User: How can a nanobody grip a site where oily side chains lie among charged and polar ones, across both helices and strands? The target is a bacterial NIPSNAP domain-containing protein.

Target sequence: MIYLHVTVKVQRGKMKEWTKIFEEKLLPAMNKHGQRLIGAWKTSVGPYDEVIDLYAFEDFTEFQKIREKLFNDPQIQEWLPKIYEITGPEESKILTPLGYGELTS

Starting nanobody: QVQLQESGGGSVQAGGSLRLSCVASGSISSILFMDWYRQAPGKQRELVAGITSDGETYYGDFVKGRFTISRDNAKNTVYLQMDSLKPEDTAVYYCAAQTNFRGFMGRVYWGHGTQVTVSS

In silico complex, binder last:
């Protein structure tokens, strides 16, 4: 397993709009193509207007296939301009398990 | 935009070696990692090798220790050293750059490909 860790910066005042778009438009497209959301969190203590997402992939081949399908998904493309408008630059990391904790493999 | 340029392909006898290079230019700060794929006529494109930003490498199962990926960050270049080449390795080899775009998806940039031909 490999994991994609994402920090999303949501424009001030747009958190409710972001979570609505994510749940109603983005997540169905992810499920359609097999991008597995492990969890999504809002930072309640720390930086404001921040969301953390964690995704799981079997390996780098699956990662590439799924990510390319998502980029080409018509629903993703339809909502992309709005996503770009209400979010700022994000940070992404590819993580590999250390072999301990609840997500060990 | 990211642009990728492959080089180093050619013809070689079975058992021989080749070194492929891929140079990245443009918006290179958006690149998460780079990898190599190959495609033979009538076949699906398949992973050959990749390297992460901390230097971890991964390979397709068919490689079996014959290929080595490396990079030169100062030149924004990845290399694929291919040893003990077999006729079955004949394919177009593509460099790919995996980028992040708005957190939940990425865009893959592909080079034009470089031909590798291995004769018996």
């Amino acid at each position: 397993m490999i994991y994609l860790h994402v920090t999303v910066k949501v424009q001030r005042g747009k958190m409710k709009e972001w979570t609505k778009i994510f749940e109603e438009k983005l997540l169905p497209a992810m499920n359609k193509h097999g991008q597995r959301l492990i969890g999504a969190w809002k930072t309640s203590v720390g930086p404001y207007d921040e969301v953390i997402d964690l995704y799981a992939f079997e390996d780098f081949t699956e990662f590439q296939k799924i990510r390319e399908k998502l980029f080409n998904d018509p629903q993703i493309q339809e909502w992309l301009p709005k996503i770009y408008e209400i979010t700022g630059p994000e940070e992404s990391k590819i993580l590999t398990p250390l072999g301990y904790g609840e997500l060990t493999s | 935009q990211v642009q990728l340029q492959e080089s180093g392909g050619g013809s070689v006898q079975a058992g021989g070696s080749l070194r492929l290079s891929c140079v990245a230019s443009g918006s290179i700060s958006s690149i998460l990692f780079m990898d190599w794929y190959r495609q033979a006529p009538g076949k699906q494109r398949e992973l050959v090798a990749g390297i992460t930003s901390d230097g971890e490498t991964y390979y397709g199962d068919f490689v079996k220790g014959r290929f080595t990926i490396s990079r030169d960050n100062a030149k924004n270049t990845v290399y694929l050293q291919m040893d003990s080449l077999k006729p079955e390795d004949t394919a177009v080899y593509y460099c790919a750059a995996q980028t992040n775009f708005r957190g939940f998806m990425g865009r893959v940039y592909w080079g034009h490909g470089t031909q590798v031909t291995v004769s018996s």

Advisor: It has to cover greasy surface while finding partners for the polar groups it buries. Every structure and outcome here comes from computation, with no affinity measured. Numbering is sequential along each chain, not by an antibody scheme, and all mutations are in the binder.

User: Y58, in CDR2, rests against target F60. I'd welcome your opinion on whether Y58F pushes affinity up or down.

Advisor: Neither direction, by the prediction, so the starting design remains the baseline. Phenylalanine still meets target F60, suggesting that the hydroxyl adds little here.

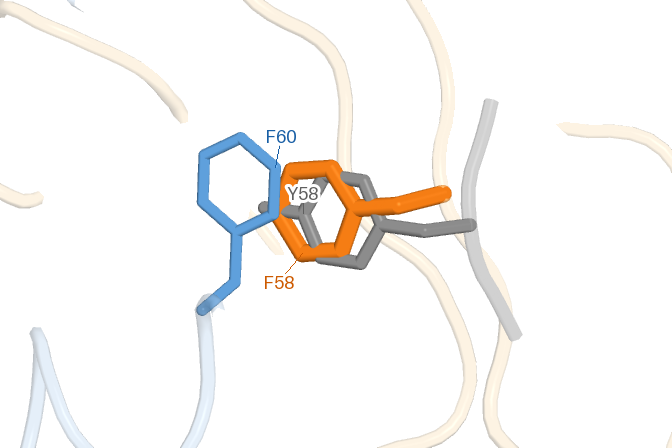
Y58F is shown beside target F60, with the old side chain gray, the new one orange and the target's residues blue. Dashes in these pictures mark polar contacts in a single prediction; the text goes by what most predictions agree on, which may be fewer bonds.

User: L32 in CDR1 grazes target S92, and M105 in CDR3 touches target F71, I76 and L80. Is binding diminished in the L32Y, M105I variant?

Advisor: No, predicted binding is about the same, and neither mutation is kept. Y32 still only grazes target S92, while I105 retains target I76 and L80 but loses F71.

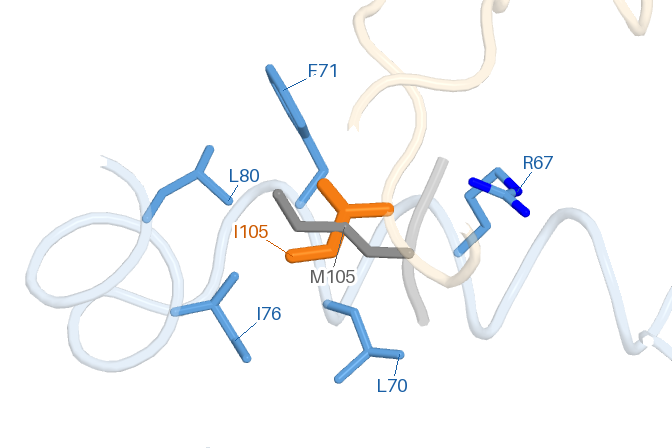
M105I is shown among target R67, L70, F71, I76 and L80.

User: Y58 touches target F60, and R107 in CDR3 touches target F71, so if I introduce Y58R and R107D, does binding go down?

Advisor: Yes, it is predicted to drop, and the baseline stays. No reliable pose emerges. Either the lost ring or the reversed charge could be responsible.

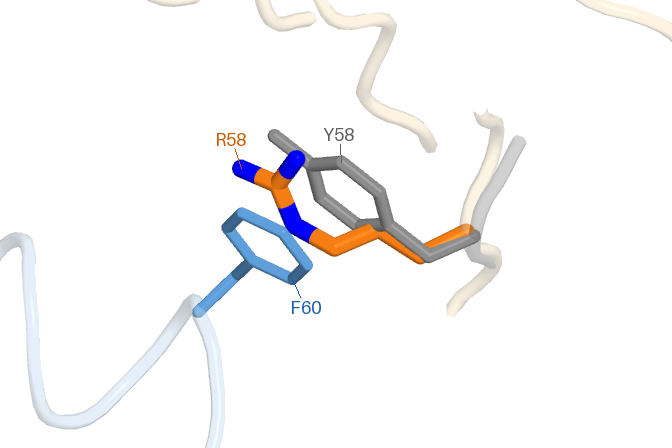
Y58R is overlaid on the earlier pose beside target F60.

User: M105 lies against target F71, I76 and L80. Does M105S push affinity up or down?

Advisor: Up, in the prediction, making this the baseline. S105 touches target F71 and L80, and its backbone hydrogen-bonds to target R67. Binder Y59 and F101 gain backbone bonds to target T61 and S92 respectively, though some other contacts disappear. The smaller residue may let the loop settle differently.

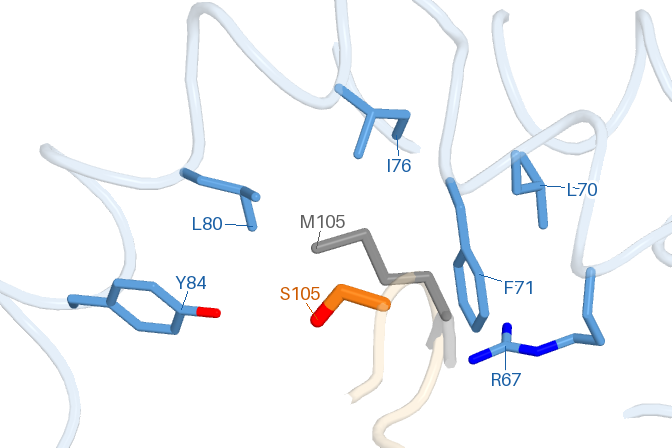
M105S is shown with target R67, F71, L80 and Y84.

User: F101 in CDR3 now contacts target strand residues L4, S92, K93 and I94. Is binding diminished in the F101Y variant?

Advisor: Yes, predicted binding is greatly diminished, so F101 stays. The variant cannot be placed with confidence. Its only addition is a hydroxyl, which may lack room or a partner on this largely oily patch.

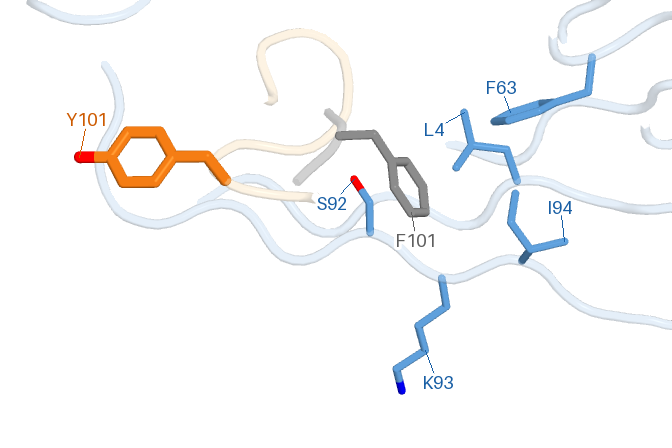
F101Y is overlaid on the earlier pose near target L4, F63, S92 and I94.

User: F101 covers that patch, and the G103 backbone bonds to target Q35, R67 and E90. If I introduce F101H and G103Q, does binding go down?

Advisor: No, it is predicted to hold steady, and the baseline is unchanged. H101 touches only target S92, while Q103 reaches target L4 and hydrogen-bonds to Y55. A loss at one position may offset a gain at the other.

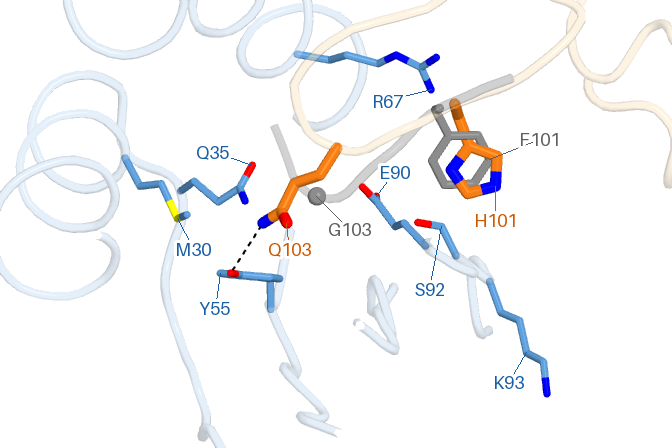
F101H and G103Q are shown with target Y55, R67, E90 and S92.

User: Y58 now touches target F60 and hydrogen-bonds to Q64, and G103 has those backbone bonds. Do Y58W and G103A push affinity up or down?

Advisor: Down, as modelled, so both are dropped. Without a dependable pose, contacts cannot explain it, although tryptophan's bulk is one possibility.

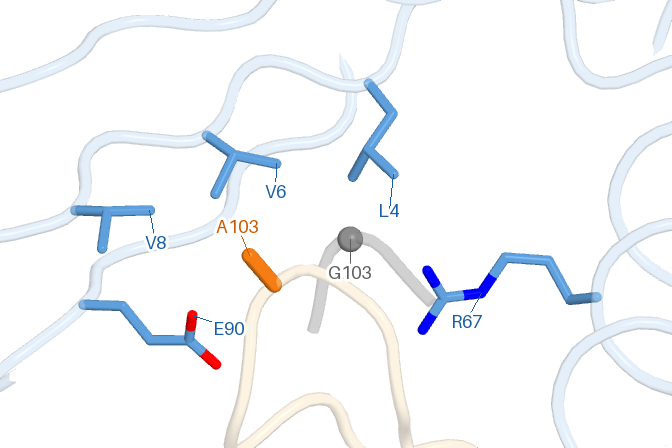
G103A is shown near target L4, V6, V8, R67 and E90.

User: T52 in CDR2 shares target F60 with Y58. Is binding diminished in the T52F, Y58W variant?

Advisor: Yes, diminished in the prediction, and neither is kept. The pose is again uncertain. Two larger residues may crowd target F60, but Y58W is never tested alone.

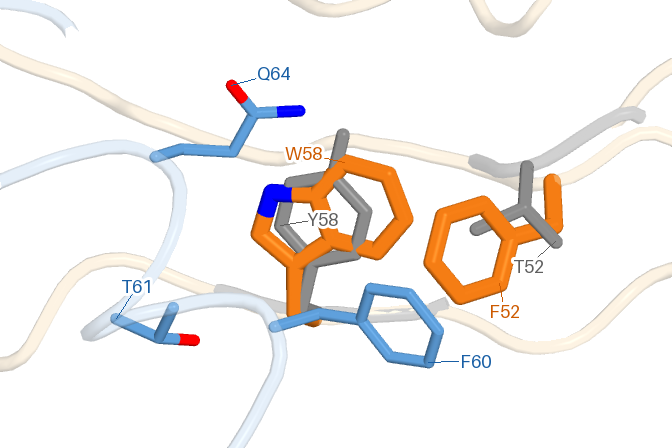
T52F and Y58W are overlaid on the earlier pose by target F60, T61 and Q64.

User: S105 contacts target R67, F71 and L80, so if I introduce S105E, does binding go down?

Advisor: No, computed binding holds steady, and serine stays. E105 lies against target Y84 and hydrogen-bonds to it. Elsewhere the loop gains some contacts and loses others, apparently an even trade.

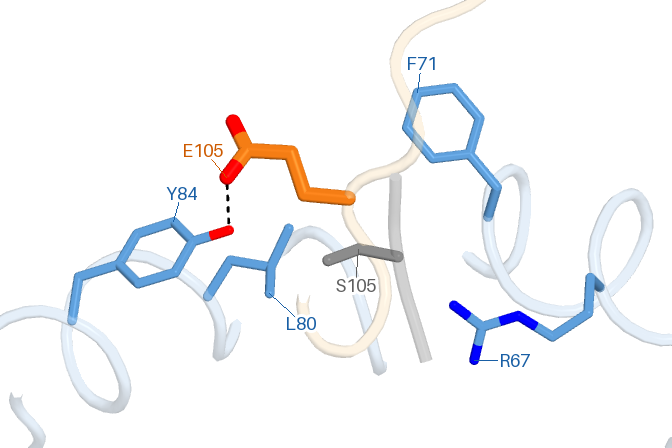
S105E is shown with target R67, F71, L80 and Y84.

User: With F101 on the target's strands and S105 by target F71 and L80, I'd welcome your opinion on whether F101L and S105R push affinity up or down.

Advisor: Up, the prediction says, and both enter the baseline. L101 fits against target F63, S92 and I94, with a backbone bond to R67. R105 touches target F71 and forms a salt bridge with E68. Leucine plausibly suits the oily patch while arginine reaches an opposite charge.

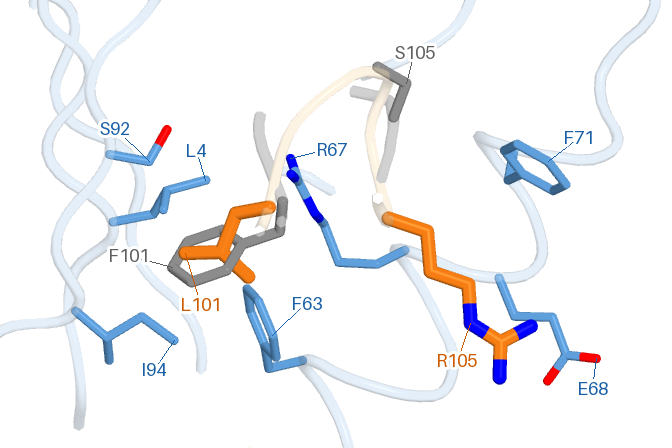
F101L and S105R are shown with target F63, R67, E68, F71 and I94.

User: Given that bridge to target E68, is binding diminished in the R105S variant?

Advisor: Yes, predicted binding is diminished, so arginine stays. S105 touches target L80 and bonds to Y84, but the bridge is gone, and binder F104 loses its hold on target R67. Arginine therefore seems to contribute in this version of the loop.

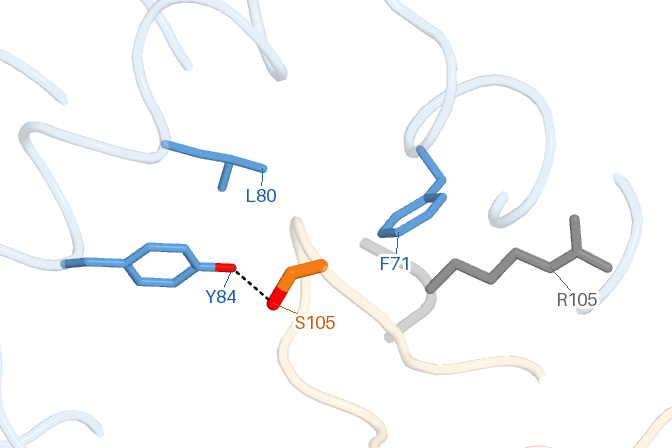
R105S is shown near target F71, L80 and Y84, with the old binder overlaid on the new pose.

User: F33 in CDR1 sits against target F60, F63 and I94, and Y58 against target F60 and Q64. If I introduce F33L and Y58Q, does binding go down?

Advisor: Yes, it is predicted to drop sharply, and the baseline stands. There is no trustworthy pose. Removing both rings around target F60 probably costs packing, though their shares cannot be separated.

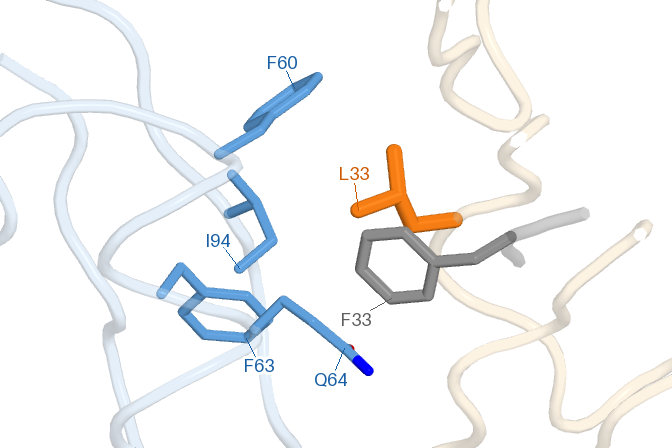
F33L is shown with target F60, F63, Q64 and I94.

User: F104 in CDR3 nestles among target M30, R67, L70, I76 and L80, while Y58 holds target F60 and Q64. Do Y58R and F104L push affinity up or down?

Advisor: Far down, as computed, so both are discarded. No convincing placement results. Leucine may underfill the hydrophobic pocket, but Y58R also appears in an earlier setback and could share the blame.

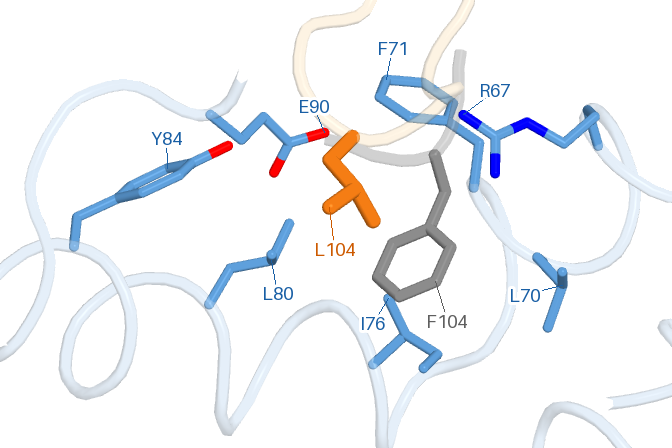
F104L is overlaid on the earlier pose among target R67, L70, I76 and L80.

User: V108 in CDR3 makes no consistent target contact. Is binding diminished in the V108Y variant?

Advisor: Yes, it is expected to be, and valine stays. Y108 only brushes target Q64, and binder R102 gains contact with target E90. These contacts do not explain the decline.

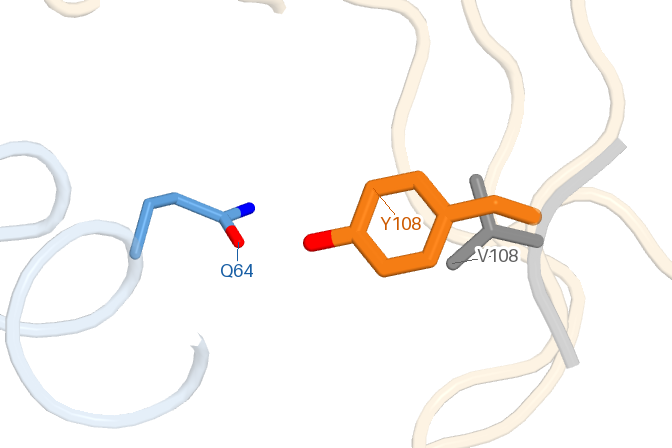
V108Y is shown beside target Q64.

User: G103 now only skims target F71, L80, Y84 and E90, and G106 has no lasting contact. If I introduce G103E and G106S, does binding go down?

Advisor: No, predicted binding goes up, giving a new baseline. E103 lies against target V6, D53 and Y55, hydrogen-bonds to Y55, and makes backbone bonds to R67 and E90. S106 meets target F71. Together these gains seem to outweigh placing a negative charge near target D53 and E90, though neither mutation is isolated.

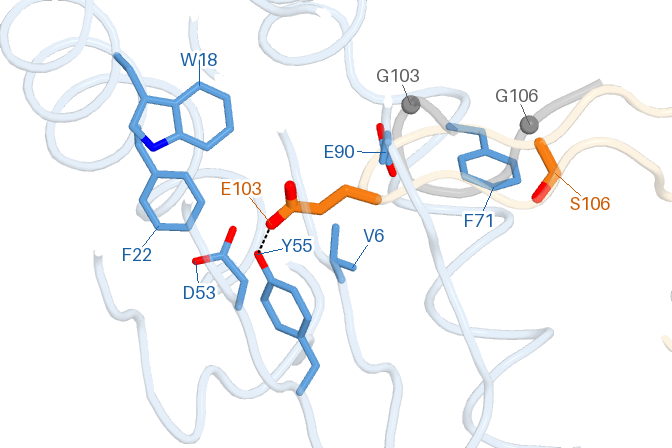
G103E and G106S are shown with target V6, D53, Y55, F71 and E90, with the old binder overlaid on the new pose.

User: F33 touches target F60 and F63, and S106 touches target F71. Which way do F33E and S106L push affinity?

Advisor: Steeply down, in the prediction, and neither is kept. The pose is unresolved. Burying a charge against two phenylalanines is probably costly, and leucine may also crowd the loop.

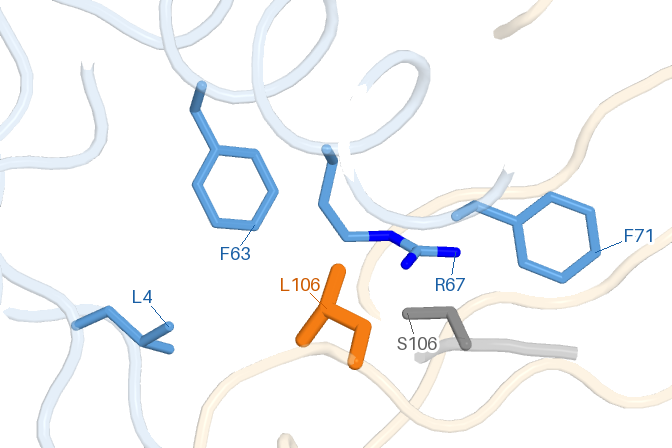
S106L is shown with target L4, F63, R67 and F71.

User: E56 in CDR2 touches target F60, and R105 now rests on target L80. Is binding diminished in the E56D, R105S variant?

Advisor: No, predicted binding is enhanced, and both join the baseline. D56 keeps target F60, and S105 hydrogen-bonds to target Y84. Unlike before, arginine has no salt bridge to give up, which may make it dispensable. The gain could also come from E56D.

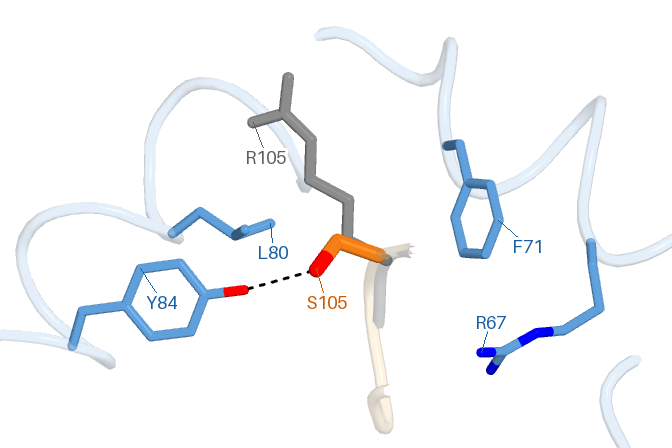
R105S is shown with target R67, F71, L80 and Y84.

User: F33 contacts target F60, F63 and I94, and nearby D35 grazes target Q64. If I introduce F33V and D35L, does binding go down?

Advisor: Yes, modelled binding drops heavily, so the baseline stays. V33 has no stable target contact, and L35 still only grazes Q64. In the framework, L47 loses target T61, and D61 loses its salt bridge to target K65. Valine is probably too short to replace the ring, though D35L may contribute.

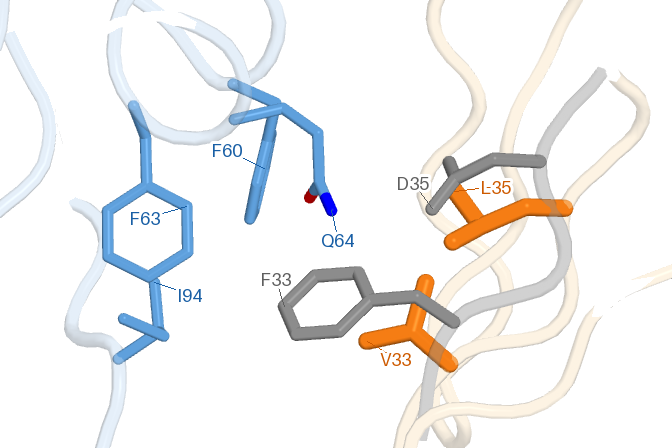
F33V and D35L are shown with target F60, F63, Q64 and I94.

User: L101 touches target L4, S92 and I94, and S105 bonds to target Y84. Do L101Y and S105F push affinity up or down?

Advisor: Far down, by the prediction, and neither is kept. No pose is credible. This echoes the earlier tyrosine at 101, although S105F also adds bulk and removes a bonding hydroxyl.

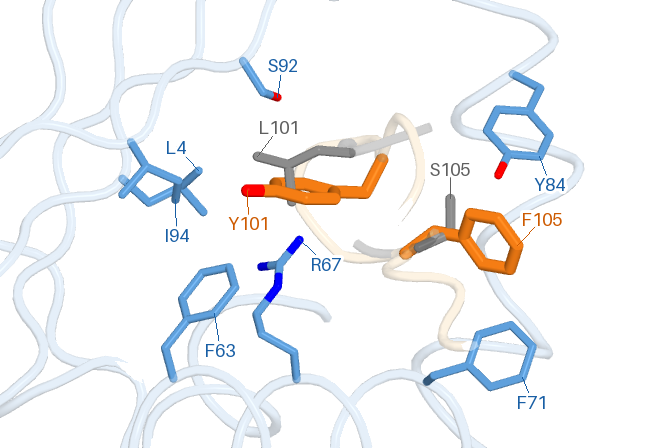
L101Y and S105F are overlaid on the earlier pose near target L4, F71, Y84, S92 and I94.

User: Which design comes out best, and what does this target want?

Advisor: The best carries E56D, F101L, G103E, M105S and G106S. It is predicted to bind far better than the start, with a confidently modelled interface.

Its sequence: QVQLQESGGGSVQAGGSLRLSCVASGSISSILFMDWYRQAPGKQRELVAGITSDGDTYYGDFVKGRFTISRDNAKNTVYLQMDSLKPEDTAVYYCAAQTNLREFSSRVYWGHGTQVTVSS

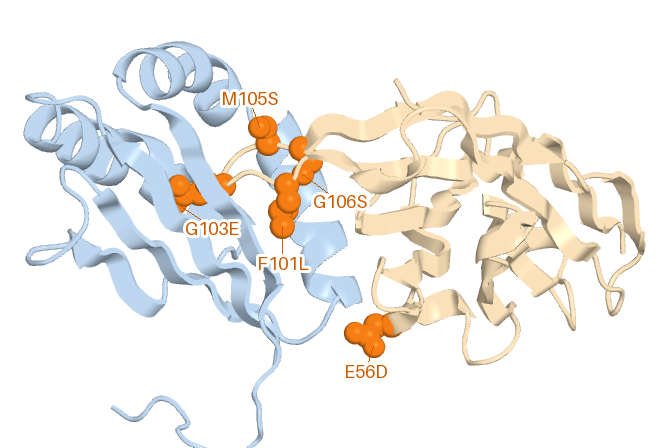
The whole complex shows the target in pale blue and the binder in pale orange, with side chains that differ from the start as orange spheres.

The predictions favor keeping rings at binder positions 33 and 58, around target F60, and at 104, among target F22, L26, M30 and I76, although every ring removal there comes with a second mutation. Framework R45 and D61 add salt bridges to target E68 and K65.

In CDR3 they favor leucine at 101 on the target's strands, glutamate at 103 reaching target Y55, and serine at 106 by target F71, with the loop's backbone bonded to target R67 and E90. Position 105 depends on context: arginine is favored while it reaches target E68, and serine serves in the final loop.

They disfavor tyrosine at 101 or 108, and the paired mutations that shrink or charge 33, shrink 104, or put arginine, glutamine or tryptophan at 58.